Designing a minibinder for a staphylococcal TetR/AcrR family regulator

How does a small protein grip a surface where charged side chains crowd around oily and aromatic ones? The site here mixes lysine, arginine and acidic residues with leucine and tyrosine, and covering the oily groups risks cutting the charges off from water. The target is a Staphylococcus protein of the TetR/AcrR family of transcriptional regulators, possibly just one domain of it.

Target sequence: MKKKEDLRVIKTKMNIENAFLNLFYQKEIEQISVKEITTAAQIARKTFYLHYLDKYDLLEKIFIRRLEELRGICRNLKVENLNLIIDEWFEFFYQHQKFYISLFVNKHSMGSRHDLIQFLQRMLSEVVSPNVCAQRGMDFNMTLNFLGYGLIGMIDQYLLDGEKGRIAVKKHIMTLLSTYRD

Starting binder, with 74 residues: VPADGMTDEEWAELFRRFQPNVNAHPMSPADRFRDILDFAAGFGLTDERRALIDDFLREQGIDPDAFEAEYARE

Here is the predicted structure of the unmutated complex.
Amino acid sequence: MKKKEDLRVIKTKMNIENAFLNLFYQKEIEQISVKEITTAAQIARKTFYLHYLDKYDLLEKIFIRRLEELRGICRNLKVENLNLIIDEWFEFFYQHQKFYISLFVNKHSMGSRHDLIQFLQRMLSEVVSPNVCAQRGMDFNMTLNFLGYGLIGMIDQYLLDGEKGRIAVKKHIMTLLSTYRD
Amino acid sequence: VPADGMTDEEWAELFRRFQPNVNAHPMSPADRFRDILDFAAGFGLTDERRALIDDFLREQGIDPDAFEAEYARE
């Protein structure tokens, strides 16, 4: 267990973040005030600014934490467990779908979207065979780049279709990736 | 000491950290004005704090008198 004071700071940050997320699901970040966040979180504005530089810093910190969750899911990714890891992937995006929908329609999304694509490319390096790429005359890094952009597009498809589209999107991803394995 | 319990030195440091983030985001002038107002309204205004805000507003091309009128409505 962390020290009691560390736990209180974590609880305060989570309270602020939950208050922000409820607003972020309803309107663009430009239209959200710190006053609205602190009123909803029942804290003073001074308390907000002790933890976050501004509302954009708050959003960035939430995104980074979500990316670390996804990194944890993918930590032991290999060909043998890809099917199970992809299920955990869909559960992650299902749990956070409002966040990612709101993030990707926001004009501040380009850096976050790019960071996610780069994470996907690193994940793919564990399940795409360099030997299969070489046999086909394909550059390994270009293949990872292509597939990374393709996967972000599949996440977009899932976010649009919702949970009823999970089976079809998963099947498409698994079929495509199977062509790059030994 | 203002009602917010923050010295002018502590406030100035928060405001200094705030200033680069406002400039780093692609915002309309109206959005910048609202964000600066939103920050300022969270604290009491001393003469020193007002002077720092006025200097920043001039850097942003915002008339400090227009800011004062809007702040007074808060």

Nothing here is measured in a laboratory: every structure and every effect on binding is a computed prediction. Each round mutates the parent sequence, the best design up to that point. Residues belong to the binder unless marked as the target's.

1. What does M6I do in the loop near the binder's N-terminus? It is predicted to strengthen binding greatly, and the variant becomes the parent sequence. M6 lies against target K46, whereas the shorter, branched isoleucine only grazes it. Elsewhere, R34 meets target S33, D38 trades a backbone hydrogen bond to target R45 for side-by-side contact, and L14 leaves target Y49. Since position 6 itself loses contact, the benefit may come from a shift in how the binder sits.

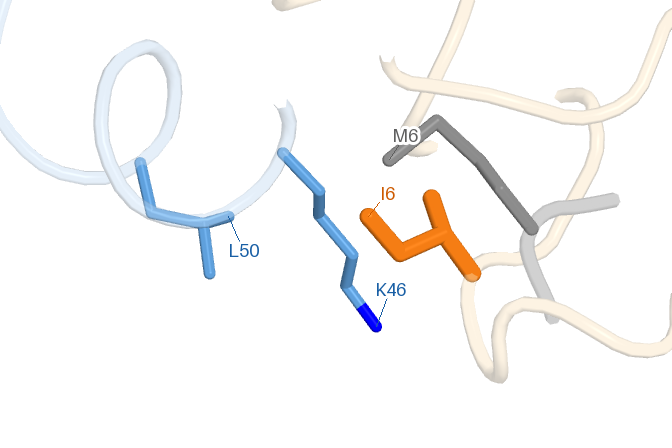
M6I beside target K46 and L50, with the old side chain gray, the new one orange and target residues blue. Only one of the repeated predictions is pictured each time, with dashes for its possible hydrogen bonds; the text goes by what most predictions agree on, which may be fewer bonds.

2. How does D31H+F39G+F43E+E74D fare? Computed binding goes down sharply, and the parent stays. In the parent, F39 and F43 both rest on target Y49, F43 also covers target K46, E74 forms a salt bridge with target R45, and D31 skims target E30. The variant cannot be placed reliably on the target. Replacing the aromatic rings with a glycine and a charge is a plausible cause, though the mutations are not separated.

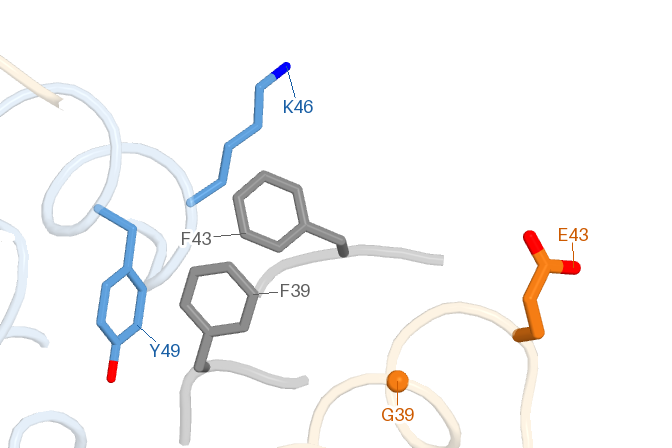
F43E and F39G near target K46 and Y49, with the variant overlaid on the parent's pose.

3. What about I6L+N21S+H25R+R34Q? The set is predicted to be strongly deleterious and is dropped. It alters residues touching target K46 (I6), target L53 and D54 (N21), target Y56 (H25) and target S33 (R34). No trustworthy arrangement of the complex emerges, so we cannot tell which contact matters.

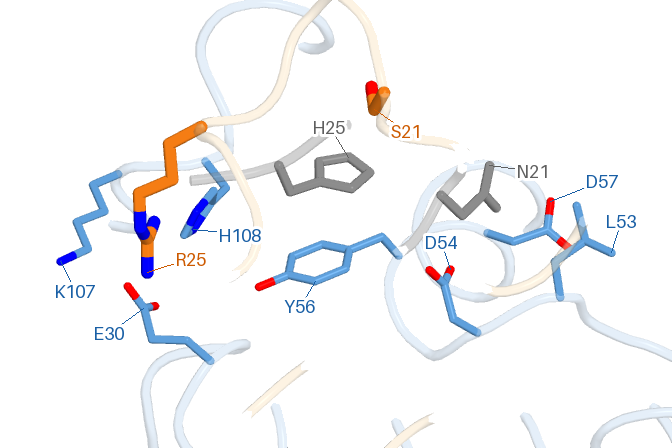
N21S and H25R overlaid on the parent's pose, among target residues including L53, D54, Y56 and H108.

4. Can methionine stand in for histidine, as in H25M? The mutation is predicted to weaken binding severely, so H25 stays. This loop residue lies against target Y56, and without it the binding mode becomes uncertain. Methionine offers neither a flat ring nor hydrogen-bonding nitrogens, so we can infer that histidine's shape, its polarity or both are needed.

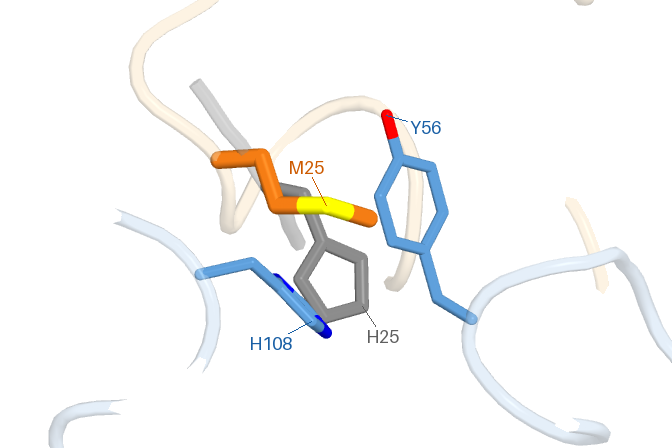
H25M beside target Y56 and H108.

5. What happens with I6F? Computed binding falls steeply, and the parent keeps isoleucine. I6 only brushes target K46, yet with phenylalanine there is no dependable model of the complex. A large, rigid ring may fit this loop poorly, although so light a contact does not explain so large an effect.

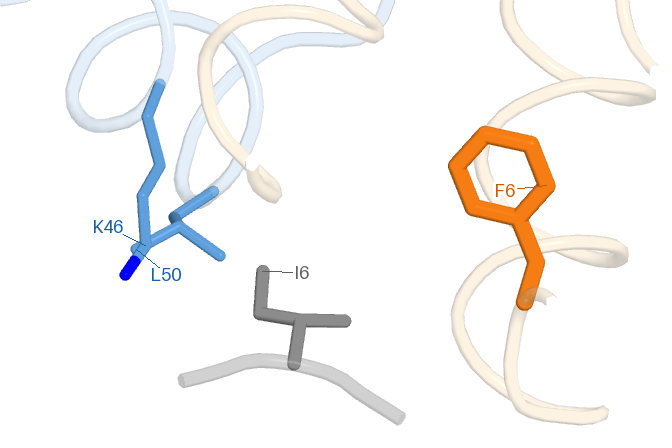
I6F near target K46 and L50, superimposed on the parent's pose.

6. How is I6A+D35E+F39L+E74D received? It is predicted to weaken binding greatly and is discarded. The mutations trim I6, lengthen the acid paired with target K55, remove the ring against target Y49, and shorten the acid paired with target R45. Again the binder finds no convincing placement. Keeping a charge or an oily character need not preserve reach and shape, but no single mutation can be blamed.

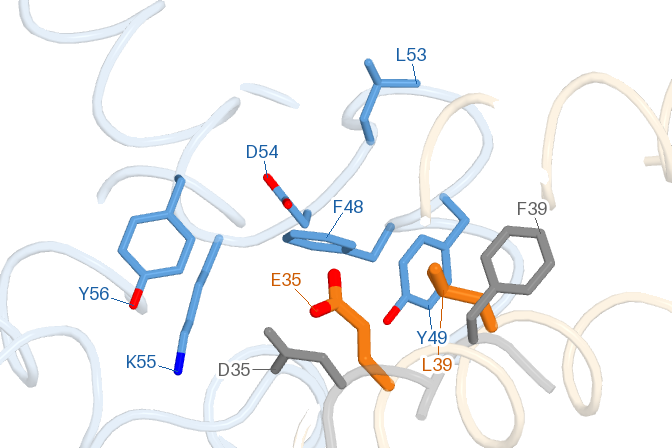
D35E and F39L laid onto the parent's pose, near target residues including Y49, D54 and K55.

7. What follows from R16Q+N21S+M27F+G42A? Computed binding goes up clearly, and all four mutations enter the parent sequence. In helix 1, S21 stays against target L53 and adds a hydrogen bond to target D54. In the next loop, F27 covers target K55 as well as the target Y56 that methionine touched. In helix 2, the methyl of A42 settles against target R45 and Y49, where glycine made little contact. D31 takes over the salt bridge to target K55 from D35, while position 16 stays off the interface. Closer packing and the hydrogen bond probably help, but the credit is shared.

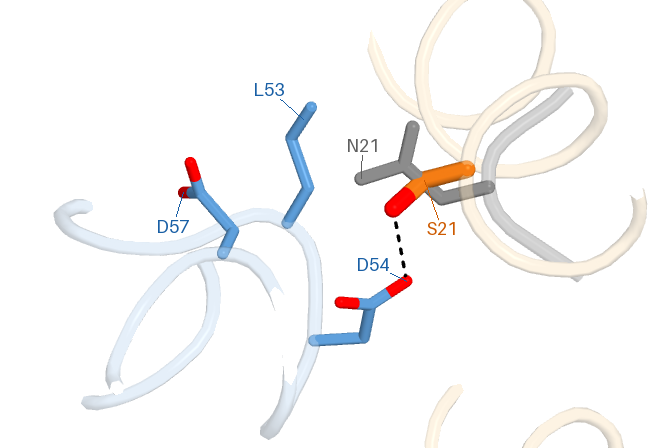
N21S beside target L53, D54 and D57.

8. Does T7S+F33L+A41G matter? It is predicted to be strongly deleterious, leaving the parent unchanged. Positions 7 and 33 have no lasting target contact, and position 41 only skims target R45 either way. Still, S21 leaves target L53, D38 loses packing against target R45, and target K55 switches back to D35. Glycine tends to loosen helices and leucine is smaller than phenylalanine, so helix 2 may be less well supported.

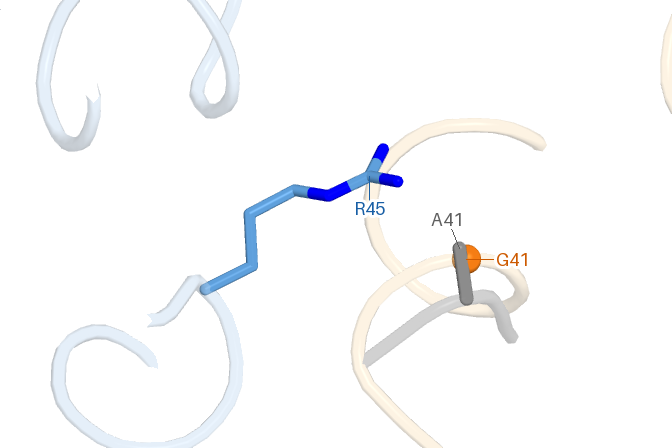
A41G next to target R45.

9. And A41G+D47E+Y71L? Computed binding goes down plainly, so the set is not kept. G41 gains a backbone hydrogen bond to target R45, and positions 47 and 71, in helices 3 and 4, remain away from the target. As before, packing is lost between S21 and target L53 and between D38 and target R45. A new hydrogen bond evidently does not guarantee a better design.

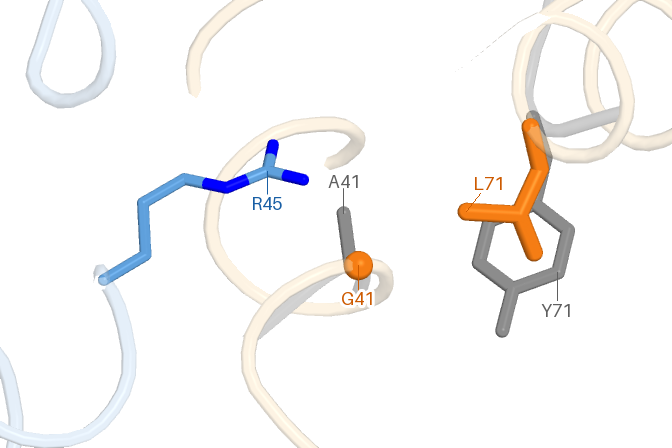
A41G and Y71L, with target R45 drawn.

10. Where does I6M+P20G+R34Q lead? It is predicted to be clearly beneficial and gives the new parent sequence. I6 has by now drifted from the target, and the restored methionine just reaches target L50. Q34 touches target S33 more lightly than arginine did, position 20 makes no steady contact, and E74 loses a salt bridge to target K35. These contacts do not explain the gain. Removing proline may relax helix 1, and the best residue at position 6 may depend on its surroundings.

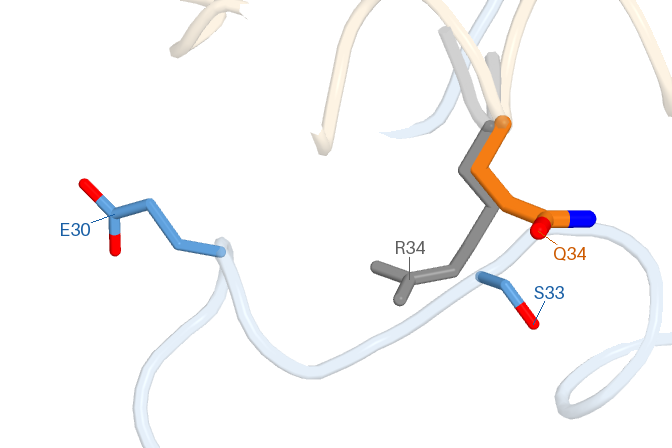
R34Q near target E30 and S33.

11. What does T7S do alone? It is predicted to be neutral, and the parent retains threonine. Neither side chain holds on to the target. This suggests that F33L, A41G or both drive the loss in round 8, although the parent has since changed.

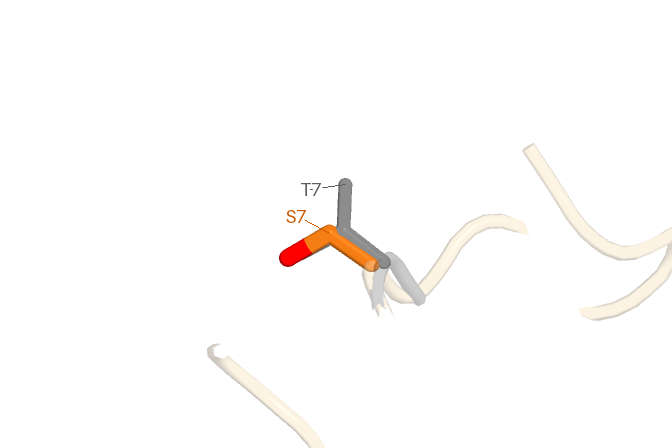
T7S, with no target residue near enough to draw.

12. What comes of S28D+F33L+A41G? The combination is predicted to weaken binding distinctly and is set aside. Positions 28 and 33 stay off the target, and position 41 still grazes target R45. Yet P26 loses its backbone hydrogen bond and packing with target Y56, and F27 leaves target D54, which F18 and V22 now meet. The effect looks indirect, perhaps passing through the binder's fold.

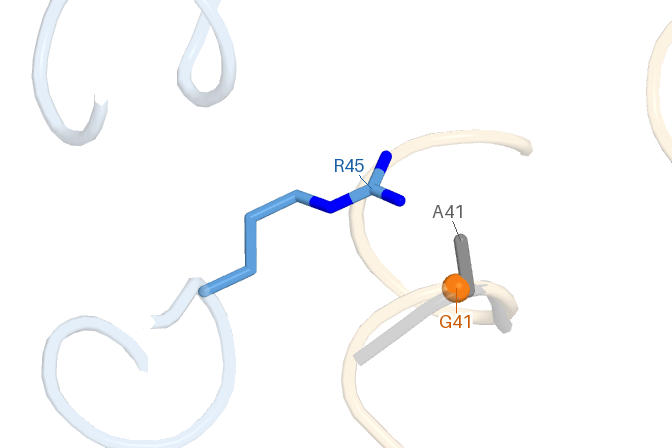
A41G and the nearby target R45.

13. How about R17M+D38S+E74D? Computed binding drops heavily, and the parent stands. M17 preserves the contact with target L53. D38, however, accepts hydrogen bonds from the backbone of target V34 and K35 and forms a salt bridge with target R45; serine gives all this up and meets target Y49 instead. The shorter D74 also lets go of target R45. Stripping that arginine of its acidic partners and abandoning the backbone bonds probably explains the fall.

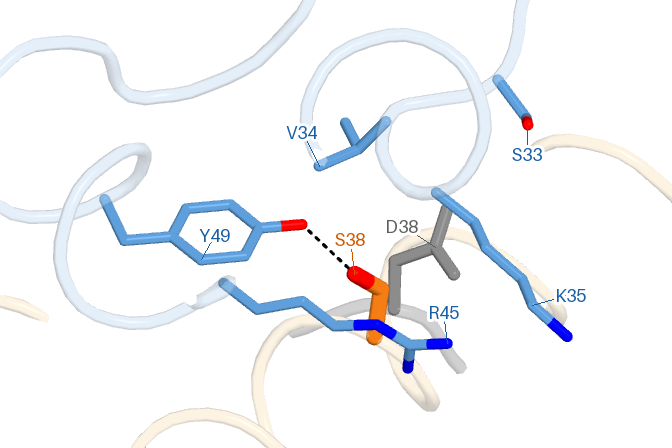
D38S among target S33, V34, K35, R45 and Y49.

14. What is the effect of S28D+T46S+E48R? Computed binding is about unchanged, so the parent is retained. D28 skims target E30, and positions 46 and 48 make no steady contact. P26 again leaves target Y56, and F27 leaves target D54. New contacts may compensate: D31 hydrogen-bonds to target Y56, Q34 meets target S33, and D35 pairs with target K55.

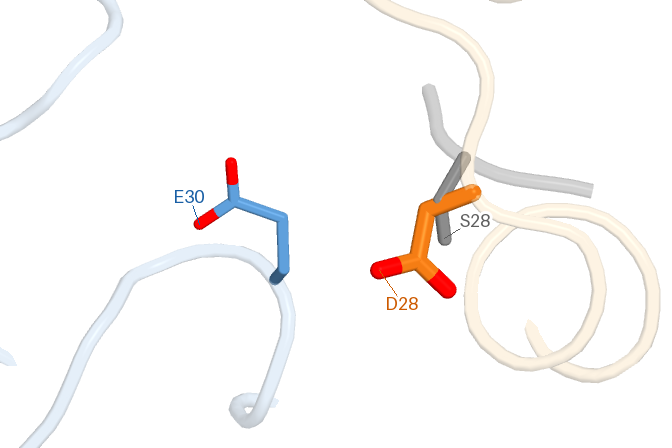
S28D near target E30.

15. What do we get from S21H+F27M+D35A+D55A? It is predicted to be plainly deleterious and is not adopted. H21 keeps serine's contacts and also reaches target Y56 and D57, while A35 removes a negative charge close to target D54. But M27 touches only target Y56, giving up target D54 and K55, and P26 leaves target Y56 and H108. Position 55 stays off the interface. The loop's losses may outweigh the gains nearby.

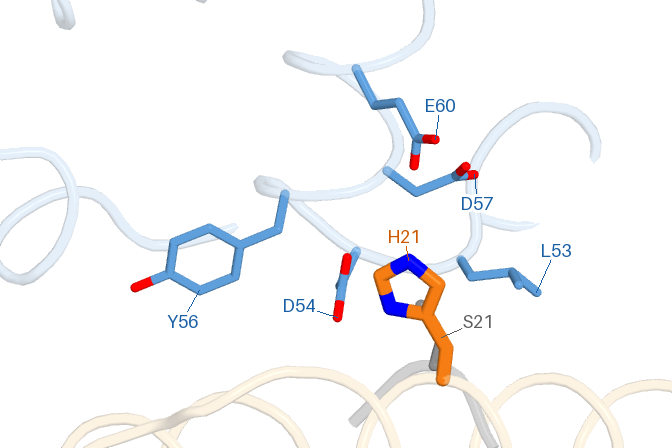
S21H among target L53, D54, Y56, D57 and E60.

16. What does F18H+F27K+D31E+A41G bring? It is predicted to weaken binding clearly, and the parent remains. H18 exchanges packing on target Y49 for a hydrogen bond to the backbone of target L53. K27 pairs with target D54 but no longer covers target K55. E31 keeps its salt bridge to target K55 and adds a hydrogen bond to target Y56. Meanwhile P26 leaves target Y56, and D38 loses packing with target R45. The polar gains may not repay the lost aromatic packing, though A41G complicates that reading.

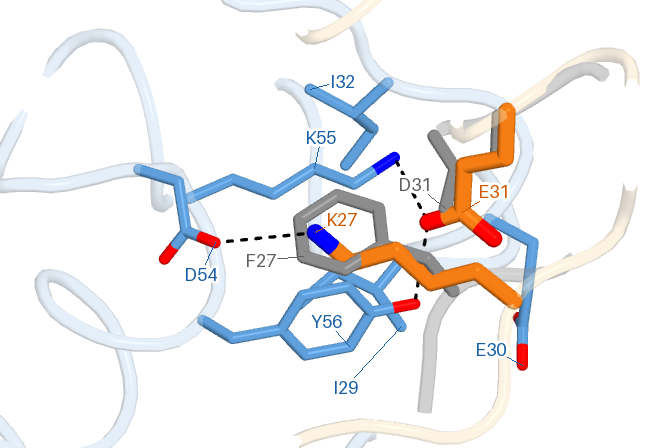
D31E and F27K among target residues including E30, D54, K55 and Y56.

The best design is the parent sequence from round 10. It carries R16Q+P20G+N21S+M27F+R34Q+G42A, with position 6 back at methionine. Its interface is modelled with confidence, and it is predicted to bind far better than the start.

Final sequence: VPADGMTDEEWAELFQRFQGSVNAHPFSPADRFQDILDFAAAFGLTDERRALIDDFLREQGIDPDAFEAEYARE

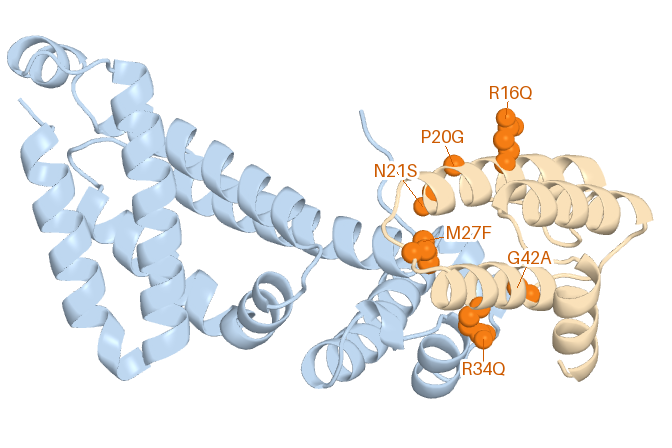
The final complex, with the target pale blue, the binder pale orange and side chains that differ from the start as orange spheres.

So what does this target want? The predictions favor aromatic rings at binder positions 18, 39 and 43 around target Y49, with a small alanine at 42. They favor aspartate at 38, meeting both the backbone of target V34 and K35 and the charge of target R45, with glutamate at 74 as another partner for that arginine. Around target L53 to Y56, they favor a small hydrogen-bonding serine at 21, the H25, P26 and F27 loop, and an acid such as D31 for target K55.

The clearest things to avoid are methionine at 25 and phenylalanine at 6, each tested alone. With less certainty, because these come in combinations, the predictions disfavor removing the interface phenylalanines, shortening D38 or E74, and loosening helix 2 with F33L or A41G.